# Substitutions in a minibinder against a bacterial nucleic acid-binding protein

The starting design was a helical minibinder of 73 residues. Its first two helices lay against a surface made largely of loops on the target, a bacterial nucleic acid-binding protein or one domain of it.

Target sequence: MSSVIAPTPDGVDQYFWDGVARKQFLLQKCSACGALRQPPAPMCSECNALEWETQEATGRAKVYSWLVSHHPTEPDADPRIIVVLDLEEGVRFVANLVECNLADIRFGLPVELTWVEYPSMNREAPQILPQFRPTGDAA

Starting design: GLEEYFEYEMLIELEYRLKNLKKPDGSKFSKDELEKIKKRFEEFANGFKDPELKEYGKQLVEYHFEELFREAQ

Helix 1 ran from target Phe16 and Trp17 along a proline-rich target loop, Pro39 to Met43. Helix 2 met the same loop with binder Arg40, Phe41 and Phe44, and also reached target Val12 and Leu50. All structures and binding changes described here were computed, with none measured at the bench.

## L2N + E13L

In helix 1, Leu2 rested on target Phe93 and Pro130, and Glu13 on target Pro39. The modelled interaction got weaker. Leu13 still reached that proline, but Asn2 found no lasting partner, so uncompensated loss of packing may have contributed.

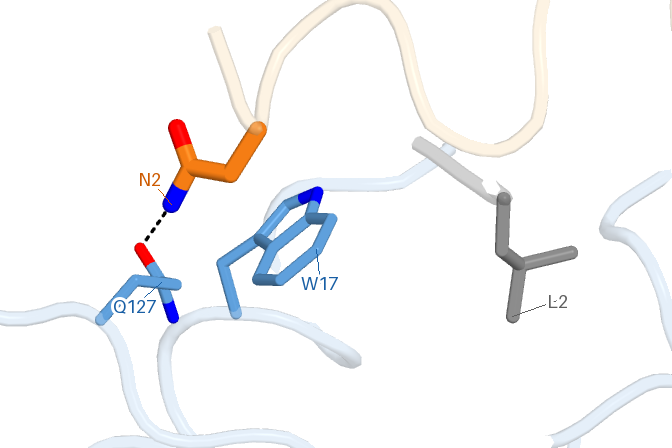
L2N near target Trp17 and Gln127, with the old binder overlaid on the new pose (old side chain gray, new orange, target residues blue). The close-ups each come from a single predicted structure, whose polar contacts are dashed; a bond that most other predictions lack is treated as absent in the text.

## R17S + F44S + K49H

Arg17 hydrogen-bonded to the backbone of target Met43, Phe44 covered target Val12 and Pro40 to Pro42, and Lys49 formed a salt bridge with target Asp13. Predicted affinity was much lower. Ser17 and His49 only grazed the target, while Ser44 kept just target Val12 and Pro42. The small serines probably left too much surface uncovered.

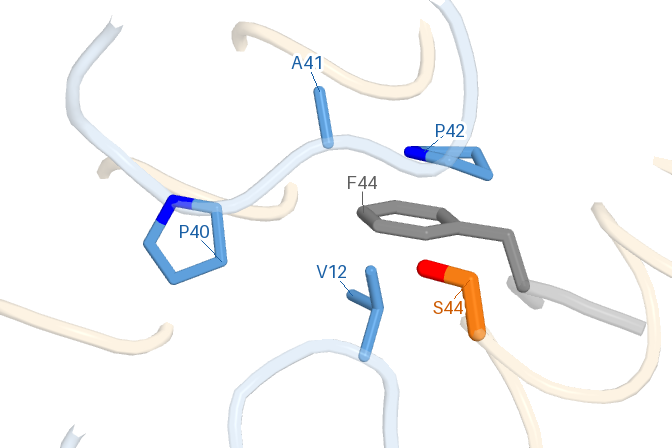
F44S beside target Val12, Pro40, Ala41 and Pro42.

## L2M + L14Q + E43S

Leu2 touched target Phe93 and Pro130, Leu14 lay on target Pro42, and Glu43 brushed target Val12. This mutant was expected to be a weaker binder. Met2 and Ser43 gained contacts, but Gln14 lost its hold, suggesting that the proline ring preferred a nonpolar neighbor.

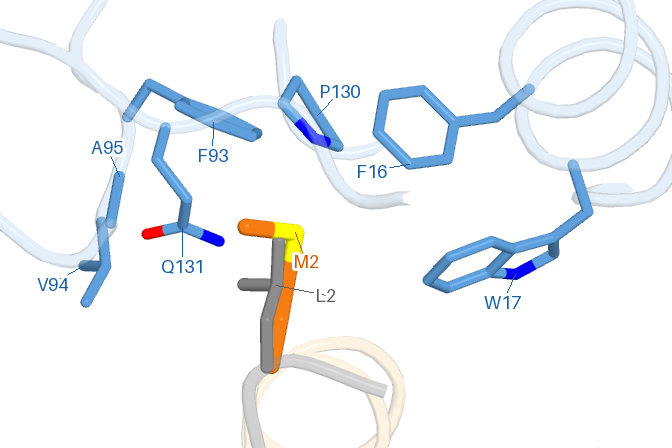
L2M among target Trp17, Phe93, Ala95 and Pro130.

## K36F + R40F

Both helix 2 residues leaned on target Leu50, and Arg40 also hydrogen-bonded to its backbone and touched target Pro42. The predicted effect was strongly negative. The binder could not be placed reliably, leaving the cause uncertain, although phenylalanine lacks both the flexibility and the hydrogen-bond donors of these side chains.

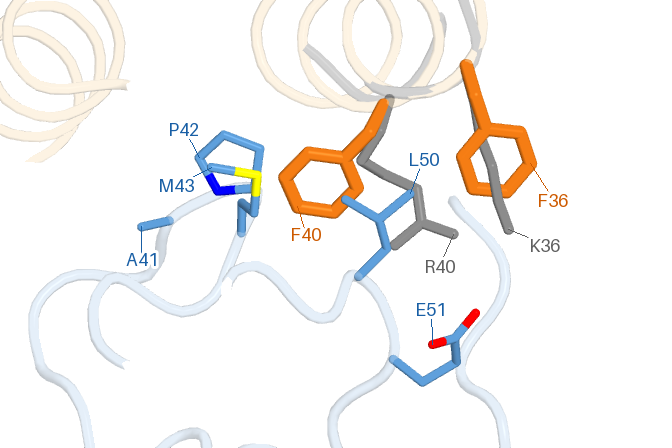
R40F and K36F overlaid on the earlier pose, near target Pro42 and Leu50.

## K22Y + R40L + E43Y

The backbone of loop residue Lys22 hydrogen-bonded to target Asn48, Arg40 spanned target Pro42 and Leu50, and Glu43 lay at the interface edge. The combination was predicted to be very harmful. No dependable pose emerged. Loss of Arg40 was shared with the previous mutant, making it a suspect.

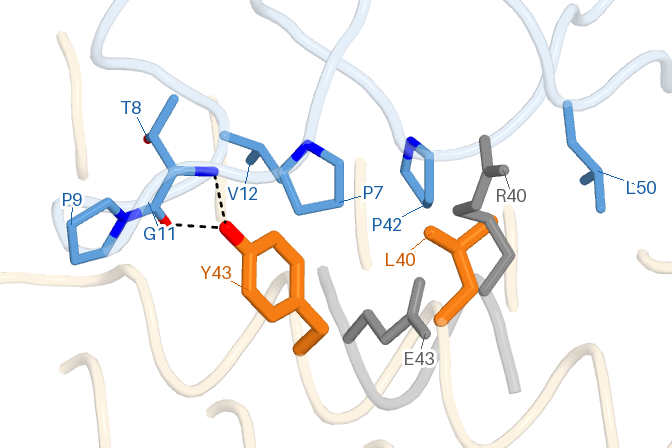
R40L and E43Y near target Pro9, Val12, Pro42 and Leu50.

## E3R + M10T

In helix 1, Glu3 touched target Trp17 and hydrogen-bonded to target Gln127, while Met10 contacted target Val12, Asp13 and Pro40. Predicted affinity was higher, and this mutant became the parent sequence.

Arg3 stayed on target Trp17, and the shorter Thr10 kept target Val12 and Pro40. Several contacts vanished, including the salt bridge from binder Lys49, so contacts alone did not explain the gain. Arginine may have better suited the negative charge around target Asp13.

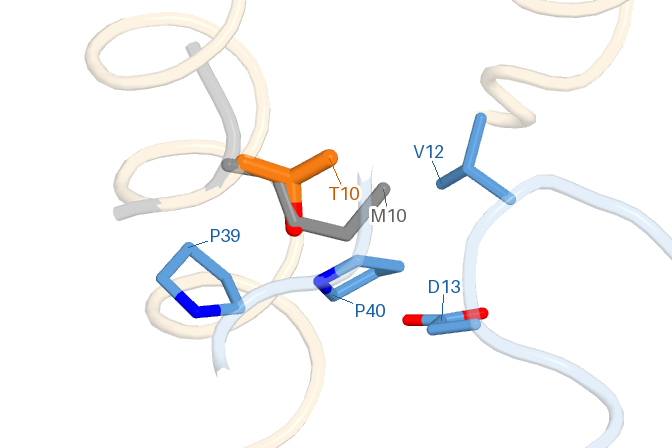
M10T beside target Val12, Asp13, Pro39 and Pro40.

## L21F + F44Y

Loop residue Leu21 lay against target Met43, and Phe44 sat between target Val12 and the proline-rich loop. The modelled interaction got far weaker. There was no trustworthy pose to inspect, but either the bulkier residue at 21 or the added hydroxyl at 44 could have disturbed a close nonpolar fit.

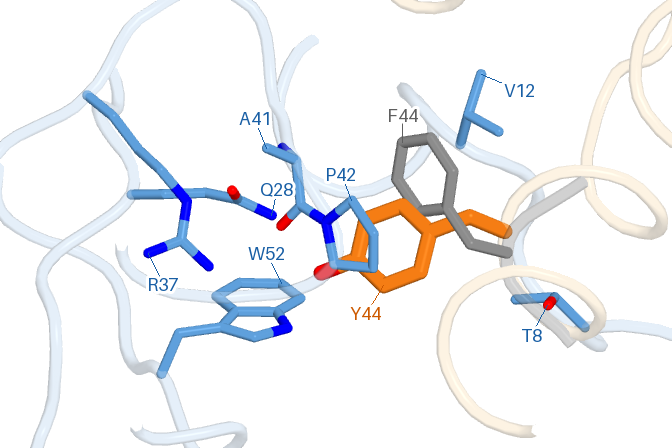
F44Y overlaid on the earlier pose, near target Val12, Ala41 and Pro42.

## R17I + F41Y + G47E

Arg17 bonded to the backbone of target Met43, Phe41 covered target Pro42 and Met43, and Gly47 shared a backbone hydrogen bond with target Val12. The predicted effect was negative. Tyr41 and Glu47 preserved those contacts, whereas Ile17 only skimmed target Ala41, and binder Lys22 lost its bond to target Asn48. Those losses or the added polar groups could have been responsible.

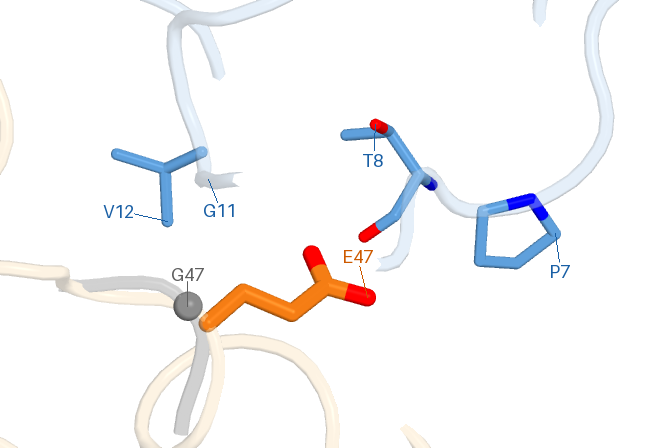
G47E near target Gly11 and Val12.

## E13L + F41I

Glu13 lay on target Pro39, and Phe41 on target Pro42 and Met43. The mutant was expected to be a much weaker binder. Its placement was uncertain. Branched isoleucine may have been a poor substitute for the flat ring, though E13L could also have contributed.

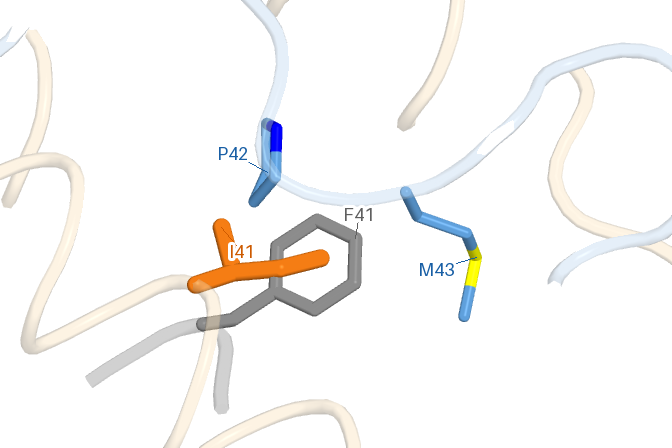
F41I beside target Pro42 and Met43.

## R17Y + P24L + E42I

Arg17 contacted target Ala41 and Met43, loop residue Pro24 touched target Cys47, and Glu42 had no regular partner. Predicted affinity fell sharply. Tyr17 lay on target Ser45 and Leu24 on target Cys47 and Asn48, but the hydrogen bonds from binder positions 17 and 22 disappeared. Removing proline may also have loosened the binder's loop.

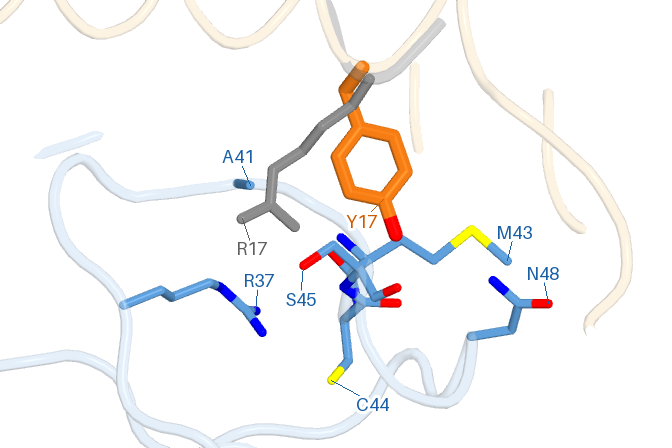
R17Y near target Ala41, Met43, Ser45 and Asn48.

## F6M + E13G + R17Q

Along helix 1, Phe6 contacted a patch including target Phe16 and Trp17, and Glu13 touched target Pro39. Arg17 bonded to target Met43 but sat near another positive charge, target Arg37. The modelled interaction got stronger, and all three substitutions joined the parent sequence.

Met6 retained the two aromatic partners, Gly13 made no lasting contact, and Gln17 rested on target Met43 while keeping the bond to its backbone. Neutral glutamine plausibly relieved charge repulsion, although its contribution was not isolated.

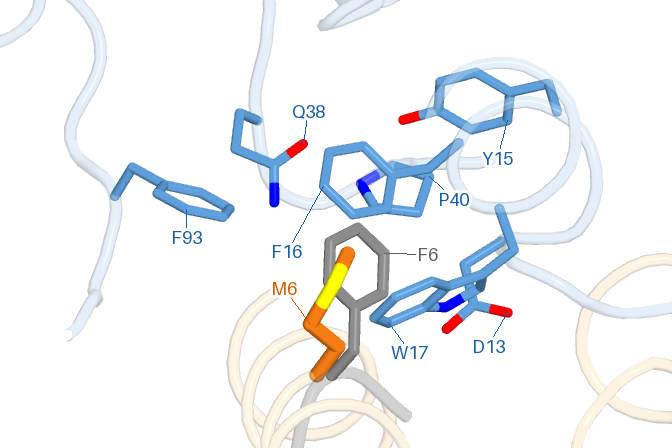
F6M beside target Phe16, Trp17, Gln38 and Pro40.

## Y8V + K49S

Tyr8 had no stable target contact, and Lys49 now only brushed target Asp10 and Gly11. The pair was predicted to be harmless, but was not retained. Neither new residue engaged the target, consistent with both positions being peripheral.

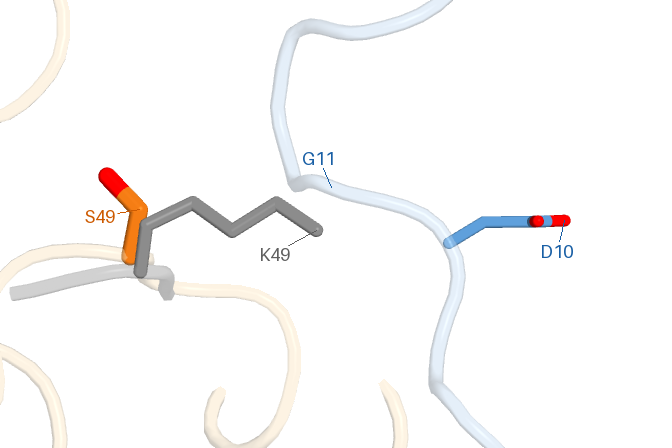
K49S near target Asp10 and Gly11.

## Y5M + E7G + E9L

In helix 1, Tyr5 touched target Val94, Glu7 grazed target Val12 and Asp13, and Glu9 met target Pro39. Predicted affinity was essentially unchanged. Gly7 lost contact, while Met5 and Leu9 both lay on target Val94, apparently an even exchange of packing.

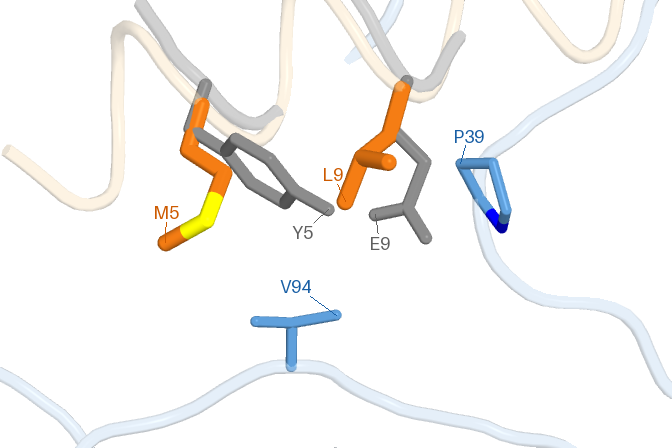
E9L and Y5M near target Pro39 and Val94.

## F41M + G47V

Phe41 covered target Pro42 and Met43, while Gly47, at the end of helix 2, bonded to the backbone of target Val12. The predicted effect was strongly negative. These contacts survived and Val47 added packing, so they offered no explanation. The fit may have depended on a rigid ring at 41 or on glycine's backbone freedom at 47.

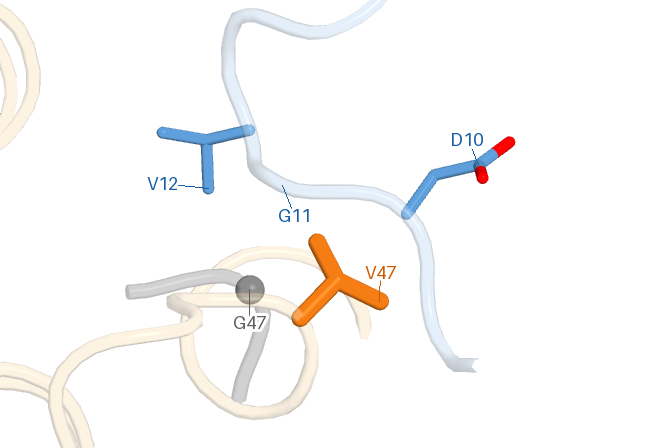
G47V beside target Asp10, Gly11 and Val12.

## Q17L + E43L

Gln17 hydrogen-bonded to target Met43, and Glu43 had no steady partner. The modelled interaction stayed about as strong. Leu17 settled on target Pro42 and Ser45, and Leu43 on target Pro9. The hydrogen bond therefore seemed dispensable, perhaps because new packing offset its loss.

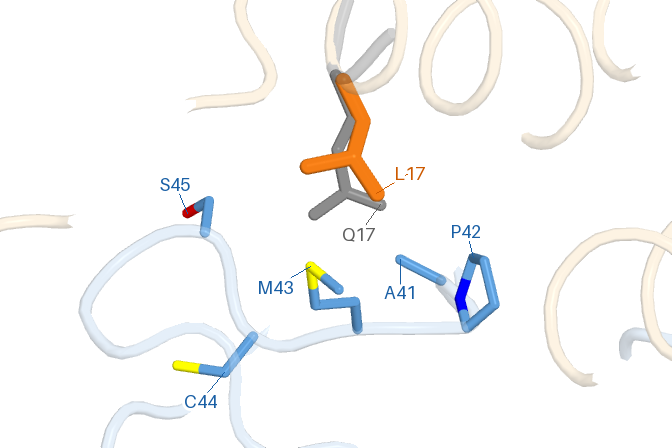
Q17L near target Pro42, Met43 and Ser45.

## L2E + Y5M

In the parent sequence, Leu2 touched target Trp17 and Pro130, and Tyr5 touched target Val94. The predicted effect was neutral. Met5 lost contact, but Glu2 formed a salt bridge with target Arg80, hydrogen-bonded to target Asn96 and lay on target Leu129. These gains may only have balanced the lost packing and the cost of stripping water from a charge.

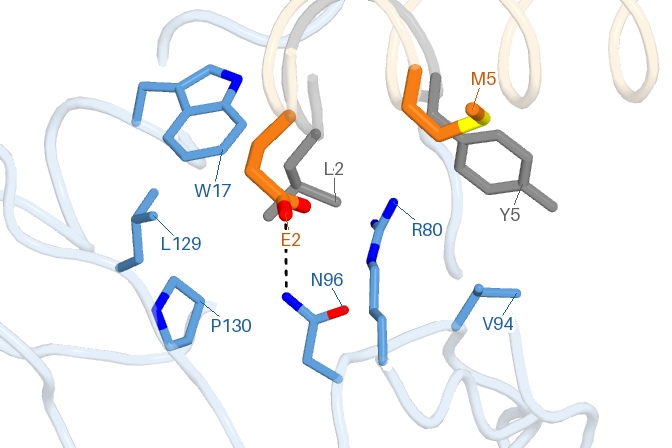
L2E and Y5M near target Arg80, Val94, Asn96 and Leu129.

## L2E + E9L

Leu2 rested on target Trp17 and Pro130, and Glu9 on target Pro39. The mutant was expected to bind about as well as the parent sequence. Glu2 met target Leu129 without the salt bridge, and Leu9 met target Val94, suggesting that this edge accepted alternative contacts.

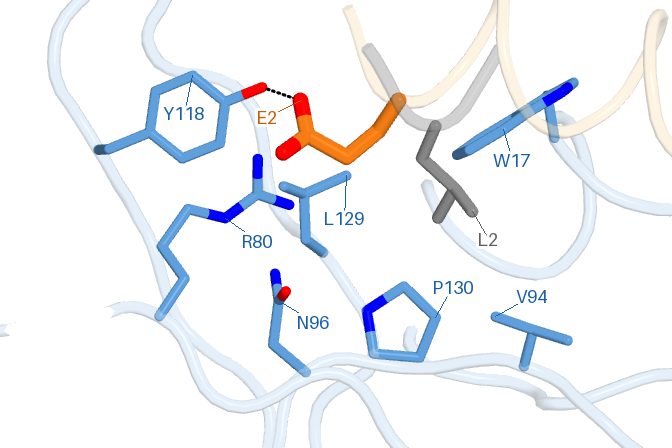
L2E near target Trp17, Arg80, Leu129 and Pro130.

## L2E + E9L + Q73N

The same helix 1 pair was combined with a substitution of terminal Gln73, which had no lasting target contact. Predicted affinity held level. Glu2 and Leu9 again met target Leu129 and Val94, and Asn73 remained unengaged, which probably explained its lack of effect.

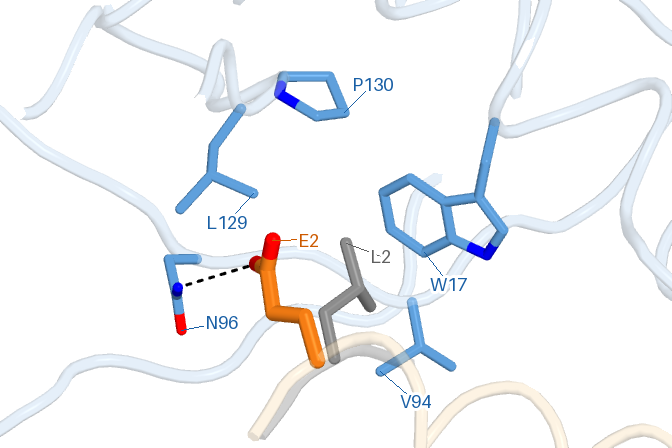
L2E near target Trp17, Asn96, Leu129 and Pro130.

## L2E + E9L + E67Q

Here the pair accompanied a substitution of Glu67, a helix 3 residue outside the interface. The combination was predicted to be harmless, with no gain. Leu9 touched target Val94, Gln67 stayed clear, and Glu2 bonded to target Arg80 and Asn96. Similar outcomes with and without these polar bonds suggested that they added little.

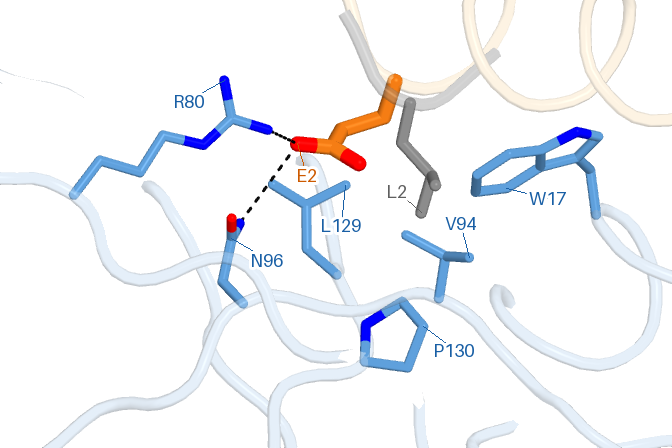
L2E beside target Arg80, Asn96 and Leu129.

## E3R + F6M + M10T + E13G + R17Q

The best design combined E3R + M10T with F6M + E13G + R17Q. It was expected to be a stronger binder than the starting design, and its interface was modelled with confidence.

Final design: GLREYMEYETLIGLEYQLKNLKKPDGSKFSKDELEKIKKRFEEFANGFKDPELKEYGKQLVEYHFEELFREAQ

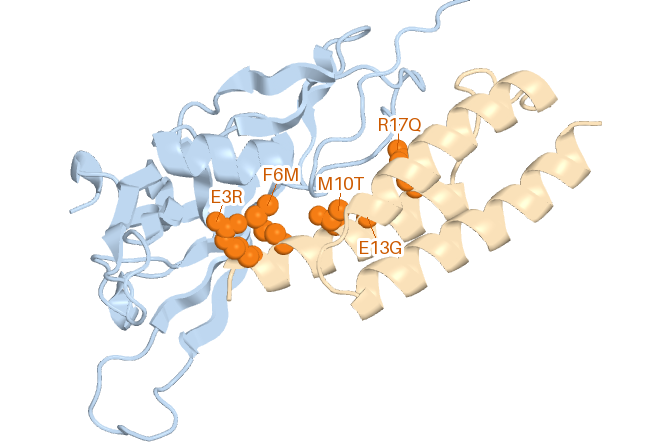
The final complex, with the target pale blue, the binder pale orange and the side chains changed from the start as orange spheres.

The predictions favored nonpolar cover for target Val12 and the loop around target Pro42 and Met43, supplied by binder Leu14, Leu21, Phe41 and Phe44. They also favored keeping binder Arg40 against target Leu50 and binder Gly47 against the backbone of target Val12. Every mutant that altered one of these positions had lower predicted affinity, although each carried other substitutions too.

Along helix 1, the preferred combination placed Arg3 and Met6 on target Trp17, a compact Thr10 on target Val12 and Pro40, glycine at 13, and an uncharged glutamine or leucine at 17. Binder positions 5, 7, 8, 9 and 49 tolerated change, and position 2 accepted glutamate, though its salt bridge brought no evident predicted gain. The changes to avoid were those that shrank, enlarged or added polarity to the nonpolar residues around target Pro42 and Met43, including ones as modest as phenylalanine to tyrosine.